# A minibinder on the helical face of a DUF4296 protein

The surface covered by the binder was largely helical, with a patch of aromatic and aliphatic side chains bordered by charged ones. It belonged to a DUF4296 domain-containing protein from Ignavibacteria, and a 70-residue minibinder lay against it, mainly through its second and third helices. Every structure and effect described here was computed; none was measured.

Target sequence: MKPVKKDSKIILCSLILLFFSLSCNKNKLSEDVAVKVYVEKIVVEEKYATQPDSIVFYKSKIFSKYNTSEEALKLFMYDLGFKSEFWNNFFKKADEYLIQLKKDRVID

Starting binder: MSELARIFRAAGGYEDRIKLFQSAIRAIHAALRNPETAQELIPRAIDLISSPDFRFDPDVEEFVAEVERL

Predicted complex (target, then binder):
């Protein structure tokens, strides 16, 4: 009798689920929406740094508001990370949006 | 590269995270001449920087050490 560790089955199932998530993502996240989602996500994570349940709650509200997901944002950021000419423009827009949030007293 | 390690350790608030995120990917592009290696490391860097706990994540130190071995 040869006992077999179940670690490879768990890893394989995880890879399959990740593959399905990539295959199911049909909507292209627009740059203007991605800027807002990214900045608002960062603000929530820093504002509620000591309150993990609040981070989860407010991040889910952001993703619902923009009809997107954390996975879609992640895939957008991955693609952007390889495109240096668009990288600078994205973060310029992100800085501008952050400044606007400060003007509106949404953040400090 | 020591700049990458500094970037991961220095991010303090949302303004710093946005600017340092941009700098981290730029540093990776400058340090890596092999496109296949960049394809593996850029998503990992994005995952680490995007985590709210990245400042205390032990995977950051492993990642920086792996990059510095290249």
């Amino acid at each position: 009798m040869k006992p077999v560790k179940k670690d490879s089955k768990i890893i394989l199932c995880s890879l399959i689920l990740l593959f399905f998530s990539l295959s199911c993502n049909k909507n292209k996240l627009s740059e203007d929406v991605a800027v807002k989602v990214y900045v608002e996500k960062i603000v929530v994570e820093e504002k509620y740094a000591t309150q993990p349940d609040s981070i989860v709650f407010y991040k889910s509200k952001i993703f619902s508001k923009y009809n997107t997901s954390e996975e879609a944002l992640k895939l957008f950021m991955y693609d952007l990370g390889f495109k240096s000419e668009f990288w600078n423009n994205f973060f310029k827009k992100a800085d501008e949006y952050l400044i606007q949030l400060k003007k509106d007293r949404v953040i400090d | 590269m020591s700049e990458l390690a500094r970037i991961f350790r220095a991010a303090g608030g949302y303004e710093d995270r946005i600017k340092l995120f941009q700098s981290a990917i730029r540093a990776i592009h400058a340090a890596l001449r092999n496109p296949e290696t960049a394809q593996e490391l850029i998503p990992r860097a994005i995952d680490l920087i995007s985590s709210p706990d990245f400042r205390f994540d032990p995977d950051v130190e492993e990642f920086v050490a792996e990059v510095e071995r290249l």

Each mutant was built on the template, the best design up to that point, and compared with it. Edited residues are always the binder's, and their contact partners the target's.

## Helix 2 and the aromatic patch

The first mutant changed lysine 19 to serine and glutamine 39 to methionine. Lys19 had grazed the target's Asp95, while Gln39 had rested on Phe82. Computed binding went down, and no reliable pose emerged to show why.

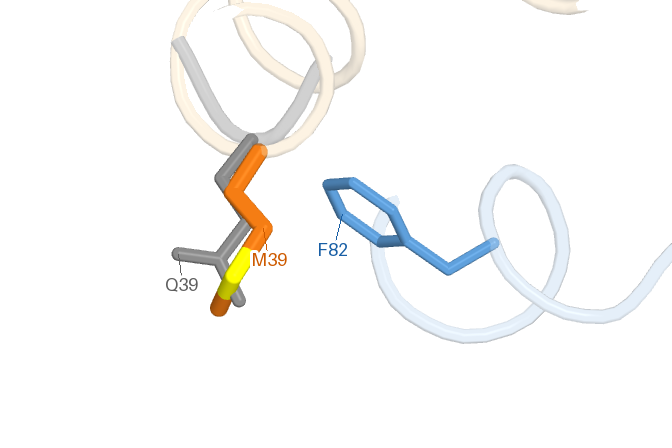
Glutamine 39 to methionine near Phe82, overlaid on the earlier pose, with the old side chain gray, the new one orange and target residues blue. In every panel, a dashed line is a polar contact in that particular model; the text goes by what most predictions agree on, which may be fewer bonds.

Next came isoleucine 18 to valine and phenylalanine 21 to tyrosine. Ile18 had touched Val39 and Phe91, and Phe21 had sat among Tyr38, Met77, Trp87 and Phe91. The mutant was predicted to bind worse, with its placement uncertain. A hydroxyl may have suited that greasy pocket poorly.

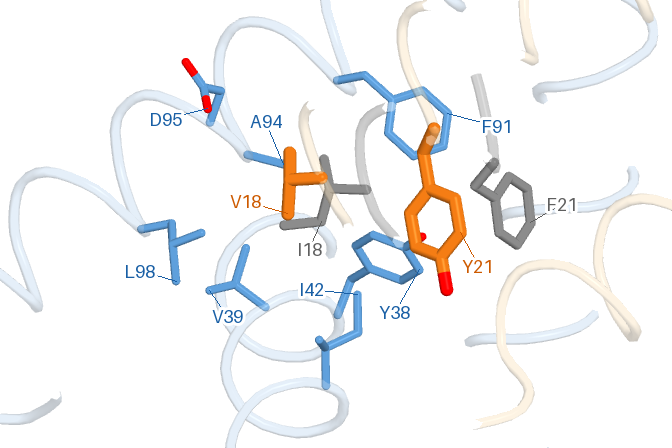
Phenylalanine 21 to tyrosine and isoleucine 18 to valine, with target Tyr38, Val39 and Phe91.

Glutamine 22 to phenylalanine was paired with isoleucine 25 to glutamine. Gln22 had hydrogen-bonded to Trp87 and Asn88 and leaned on Phe91; Ile25 had packed against Trp87. This pair came out behind in the prediction and could not be placed confidently. Losing polar bonds at one site and nonpolar packing at the other could each have contributed.

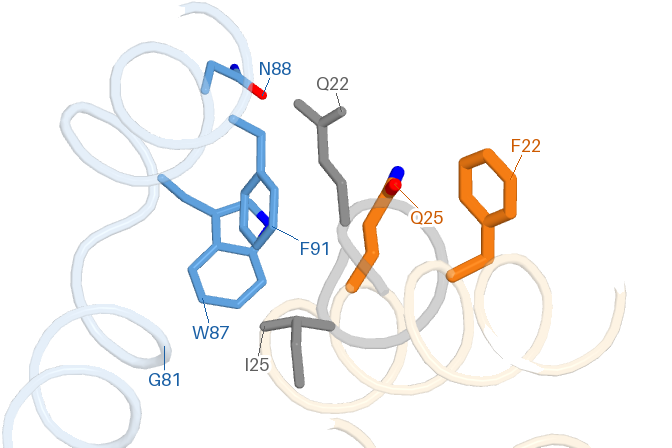
Glutamine 22 to phenylalanine and isoleucine 25 to glutamine, overlaid on the earlier pose near target Trp87, Asn88 and Phe91.

Another mutant combined glycine 12 to serine, isoleucine 18 to tryptophan, glutamine 22 to tyrosine and aspartate 47 to glutamate. Gly12 had brushed Glu46, Ile18 and Gln22 had shared Phe91, and Asp47 had hydrogen-bonded to Tyr78. It was inferior by the score and lacked a dependable pose. Two added rings may have crowded the interface.

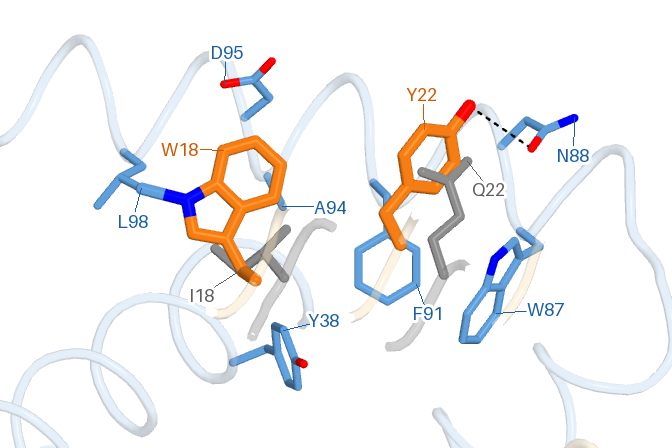
Isoleucine 18 to tryptophan and glutamine 22 to tyrosine, with target Tyr38, Trp87 and Phe91.

## Helix 3 and the following loop

Isoleucine 46 to tyrosine and aspartate 47 to methionine replaced neighbors that had both touched Tyr78, with Ile46 also reaching Met77. Computed binding fell, and the pose was unresolved. Methionine could not have reproduced the aspartate's hydrogen bond, one possible cost.

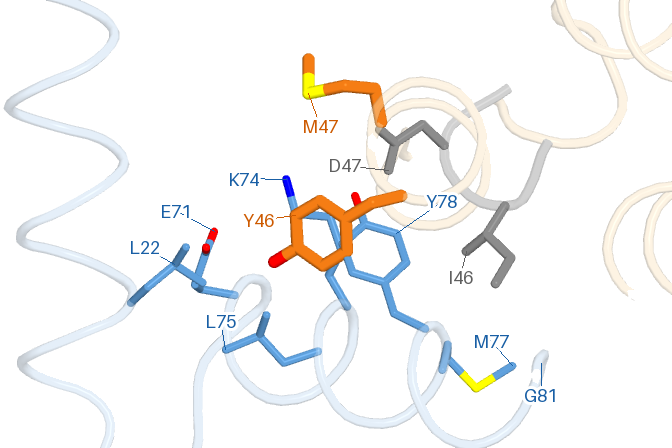
Isoleucine 46 to tyrosine and aspartate 47 to methionine, overlaid on the earlier pose near target Met77 and Tyr78.

Serine 50 to arginine came with proline 52 to alanine. Ser50 had made a backbone hydrogen bond with Lys41, and Pro52 had lain against Glu45. Predicted binding was worse, without a trustworthy arrangement. Perhaps the loop needed proline's rigidity, or arginine sat badly near the target's lysine.

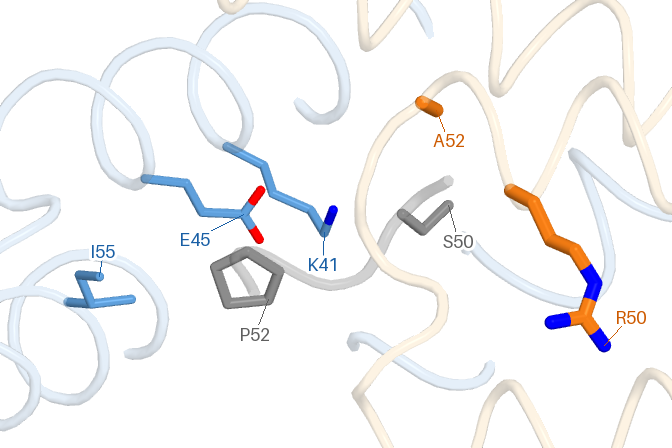
Proline 52 to alanine and serine 50 to arginine, overlaid on the earlier pose near target Lys41 and Glu45.

## Along both helices

Glutamate 15 to glutamine was tried with proline 35 to aspartate. Glu15 had packed on Leu98 and formed a salt bridge with Lys102; Pro35 had no lasting partner. The mutant came out ahead in the prediction and became the template. Gln15 kept Leu98 and hydrogen-bonded to Lys102, Asp35 made no steady contact, and the binder's Phe21 lost Met77 and Trp87. These contacts did not explain the gain.

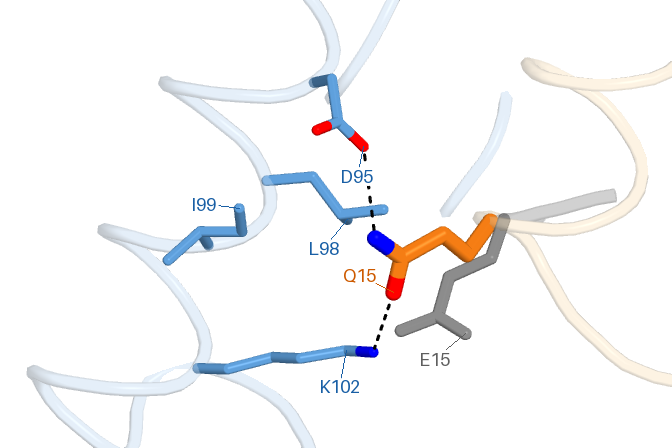
Glutamate 15 to glutamine, with target Leu98 and Lys102.

Then came isoleucine 18 to glutamate and isoleucine 42 to valine. In this template, Ile18 had lightly touched a mostly nonpolar group including Tyr38, Phe91 and Leu98, and the binder's Ile42 had covered Gly81 and Phe82. Computed binding dropped sharply, leaving no credible pose. Placing a charge in such surroundings was plausibly expensive.

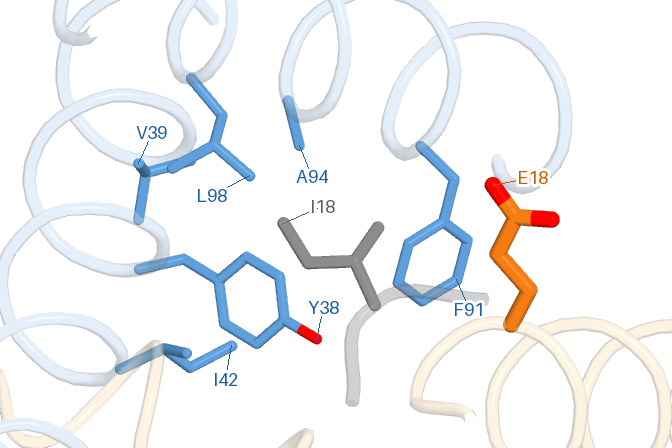
Isoleucine 18 to glutamate, overlaid on the earlier pose near target Tyr38, Phe91 and Leu98.

Histidine 29 to leucine and isoleucine 42 to leucine both faced the target's Gly81 loop. His29 had hydrogen-bonded to that glycine's backbone and touched Ser84, and Ile42 had lain on Gly81 and Phe82. Far superior by the score, this mutant took over as template. Leu29 packed on Phe82, Ser84 and Trp87, and Leu42 added Trp87. Elsewhere on the binder, Phe21 regained its lost contacts and Leu32 reached Phe82, although Gln15 let go of both partners. A more continuous hydrophobic surface probably outweighed the lost hydrogen bonds.

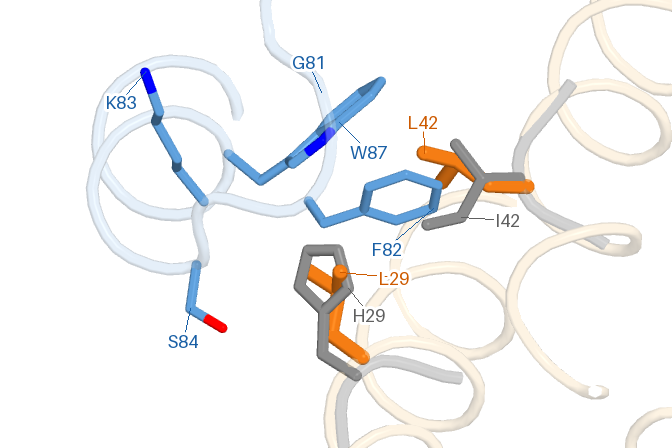
Histidine 29 to leucine and isoleucine 42 to leucine, with target Gly81, Phe82, Ser84 and Trp87.

The next mutant carried glutamine 22 to arginine, isoleucine 25 to valine, glutamine 39 to glycine and phenylalanine 54 to tryptophan. Gln22 had by now been touching Phe91 and hydrogen-bonding to Asp95. Ile25 had contacted Trp87 and Phe91, Gln39 had met Phe82, and Phe54 had no regular partner. Computed binding went up, and all four edits were carried forward. Arg22 formed a salt bridge with Asp95 while keeping Phe91, and Trp54 hydrogen-bonded to Glu46. Val25 retained both rings, while Gly39 only skimmed Phe82. The new bonds to acidic residues were a likely benefit, though neither was tested alone.

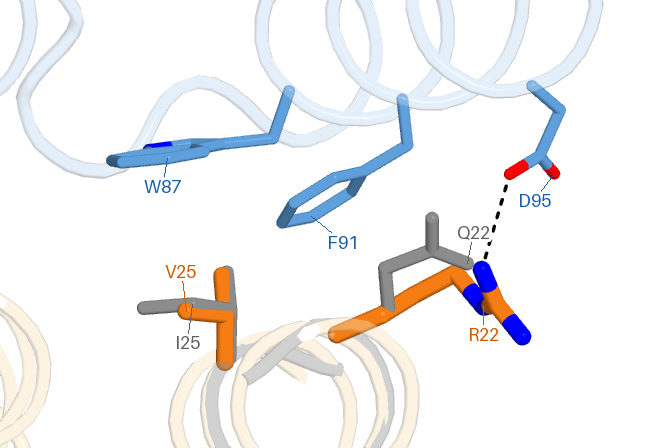
Isoleucine 25 to valine and glutamine 22 to arginine, with target Trp87, Phe91 and Asp95.

## The acidic edge and the core beside it

Tyrosine 14 to histidine accompanied proline 52 to methionine. Tyr14 had spanned the target's Ile42, Val43, Glu46, Leu98, Lys102 and Ile107 and hydrogen-bonded to the backbone of Asp108; Pro52 had touched Glu45. The mutant was predicted to bind much worse. His14 lost Lys102 and the hydrogen bond, presumably for lack of reach. Met52 added Ile55, but the binder's Ser50 lost its bond with Lys41.

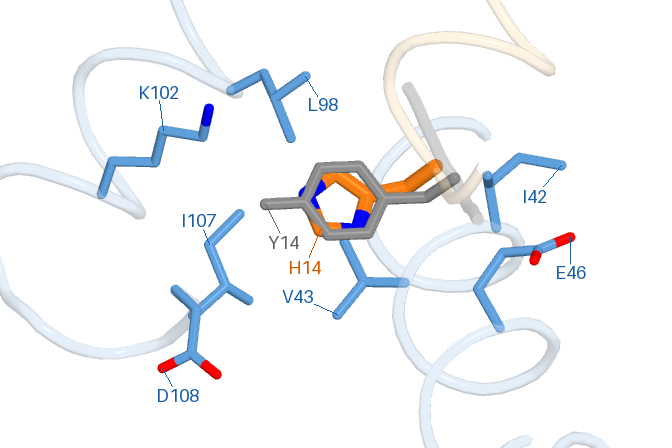
Tyrosine 14 to histidine, with target Leu98, Lys102, Ile107 and Asp108.

Leucine 42 to methionine was joined by arginine 55 to alanine. Leu42 had packed on Phe82 and Trp87, and Arg55 had formed a salt bridge with Glu46. The pair came out far behind in the prediction. Met42 kept both partners, whereas Ala55 had none, and the binder's Tyr14 lost Lys102. The missing salt bridge seemed the likelier cause.

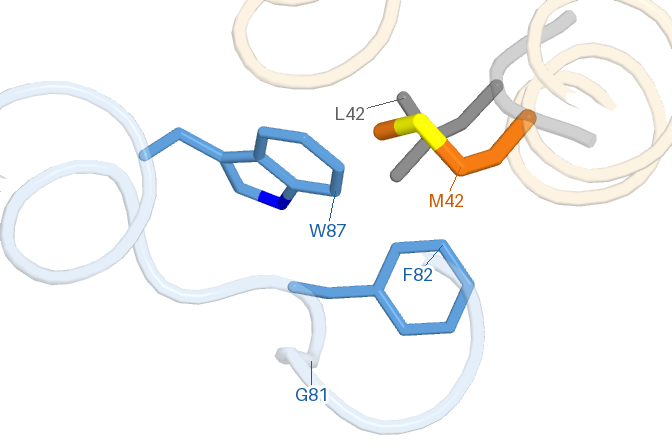
Leucine 42 to methionine, with target Phe82 and Trp87.

Isoleucine 18 to valine returned, with arginine 22 to methionine, isoleucine 46 to methionine and proline 52 to arginine. Ile18 had touched the target's Tyr38 and Ile42; Arg22, Phe91 and Asp95; Ile46, Met77, Tyr78 and Trp87; and Pro52, Glu45. The result was far inferior by the score, with no convincing pose. Removing the charge opposite Asp95 was one suspect among several.

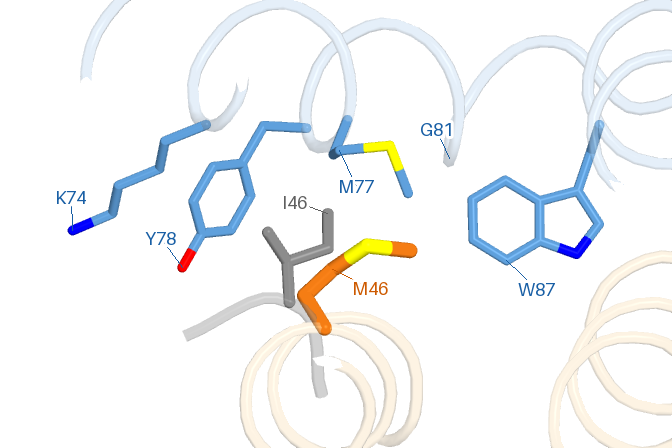
Isoleucine 46 to methionine, with target Met77, Tyr78 and Trp87.

Arginine 17 to tyrosine and arginine 55 to histidine replaced two partners of Glu46. Arg17 had also formed a salt bridge with Glu45 and packed on the target's Ile42, despite the like charge of nearby Lys41. Computed binding went down steeply, and the placement was doubtful. Largely neutral rings were probably poor partners for the glutamates.

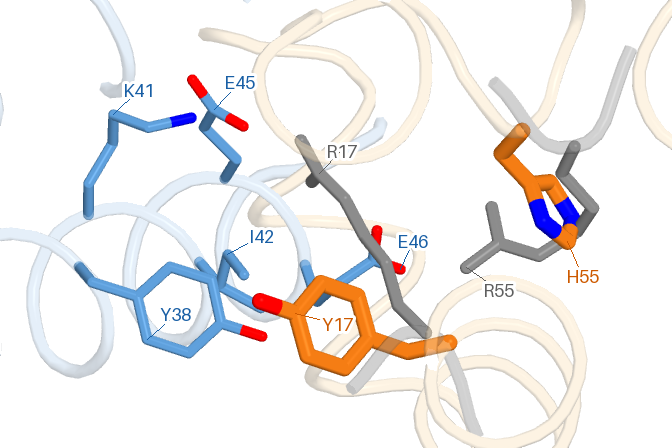
Arginine 17 to tyrosine and arginine 55 to histidine, overlaid on the earlier pose near target Lys41, Glu45 and Glu46.

Phenylalanine 21 to tryptophan, leucine 42 to tyrosine, isoleucine 46 to asparagine and aspartate 47 to glutamate were made together. The first three sites had all packed around Trp87, and Asp47 had bonded to Lys74 and Tyr78. This mutant was predicted to bind far worse and had no settled pose. Extra bulk and polarity may have disrupted the core.

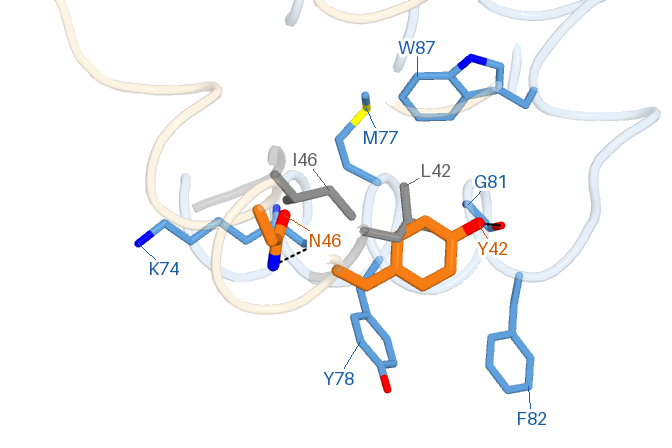
Leucine 42 to tyrosine and isoleucine 46 to asparagine, with target Met77, Tyr78, Phe82 and Trp87.

Tyrosine 14 to proline was combined with phenylalanine 21 to histidine, leucine 32 to alanine and leucine 42 to isoleucine. Tyr14 had stretched from Val43 to Asp108, Phe21 had occupied its aromatic pocket, both leucines had covered Phe82, and Leu42 had also met Trp87. The mutant came out behind in the prediction. Pro14 retained only Val43, Glu46 and Leu98, while His21 hydrogen-bonded to Tyr38 but lost Met77 and Trp87. Ala32 lost Phe82, and the binder's Ile42 lost Trp87. New bonds from its Gln15 to Lys102 and Ile49 to Lys41 apparently could not offset the thinner packing.

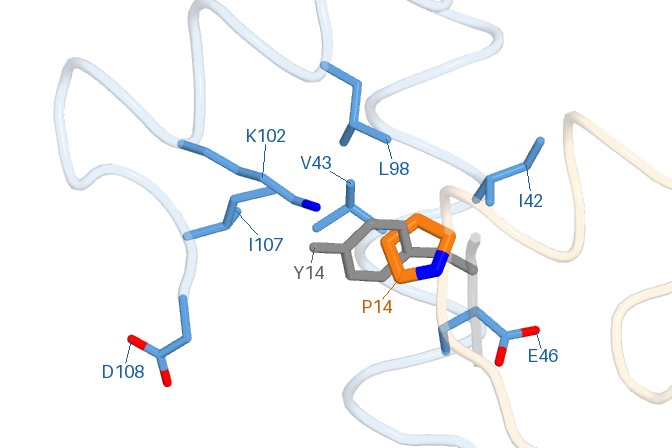
Tyrosine 14 to proline, with target Val43, Glu46, Leu98 and Asp108.

## What the target wants

The best design was the template holding Gln15, Arg22, Val25, Leu29, Asp35, Gly39, Leu42 and Trp54. It was predicted to bind far better than the start, with a confidently modelled interface.

Final binder: MSELARIFRAAGGYQDRIKLFRSAVRAILAALRNDETAGELLPRAIDLISSPDWRFDPDVEEFVAEVERL

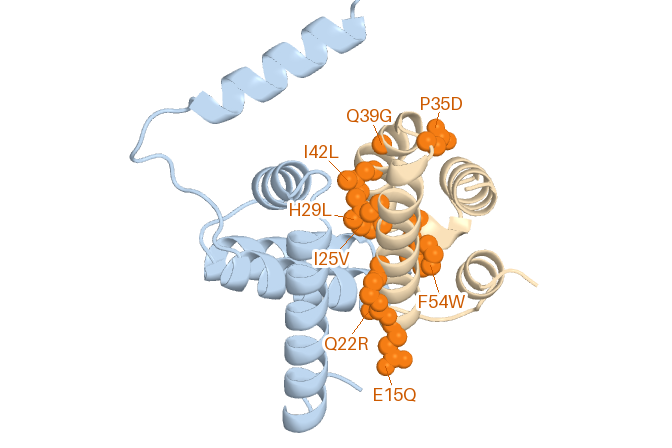
The final complex, with the target pale blue, the binder pale orange and side chains that differ from the start as orange spheres.

Because edits always came in groups, the preferences at single positions remain inferences. The predictions favored nonpolar coverage of the target's aromatic patch, particularly Phe82, Trp87 and Phe91. The binder supplied it with phenylalanine at 21 and aliphatic side chains at 18, 25, 29, 32, 42 and 46. They also favored tyrosine at 14, long enough to reach the backbone of the target's Asp108.

Around that core, they favored complementary charges: binder arginines at 17 and 55 facing the Glu45 and Glu46 pair, arginine at 22 facing Asp95, and aspartate at 47 facing Lys74 and Tyr78. The binder's loop fared best with Pro52 retained and Trp54 bonding to Glu46. The changes to avoid, by these predictions, were polar or bulkier side chains in the core, a shorter residue at 14, and loss of the arginines opposite the target's acids.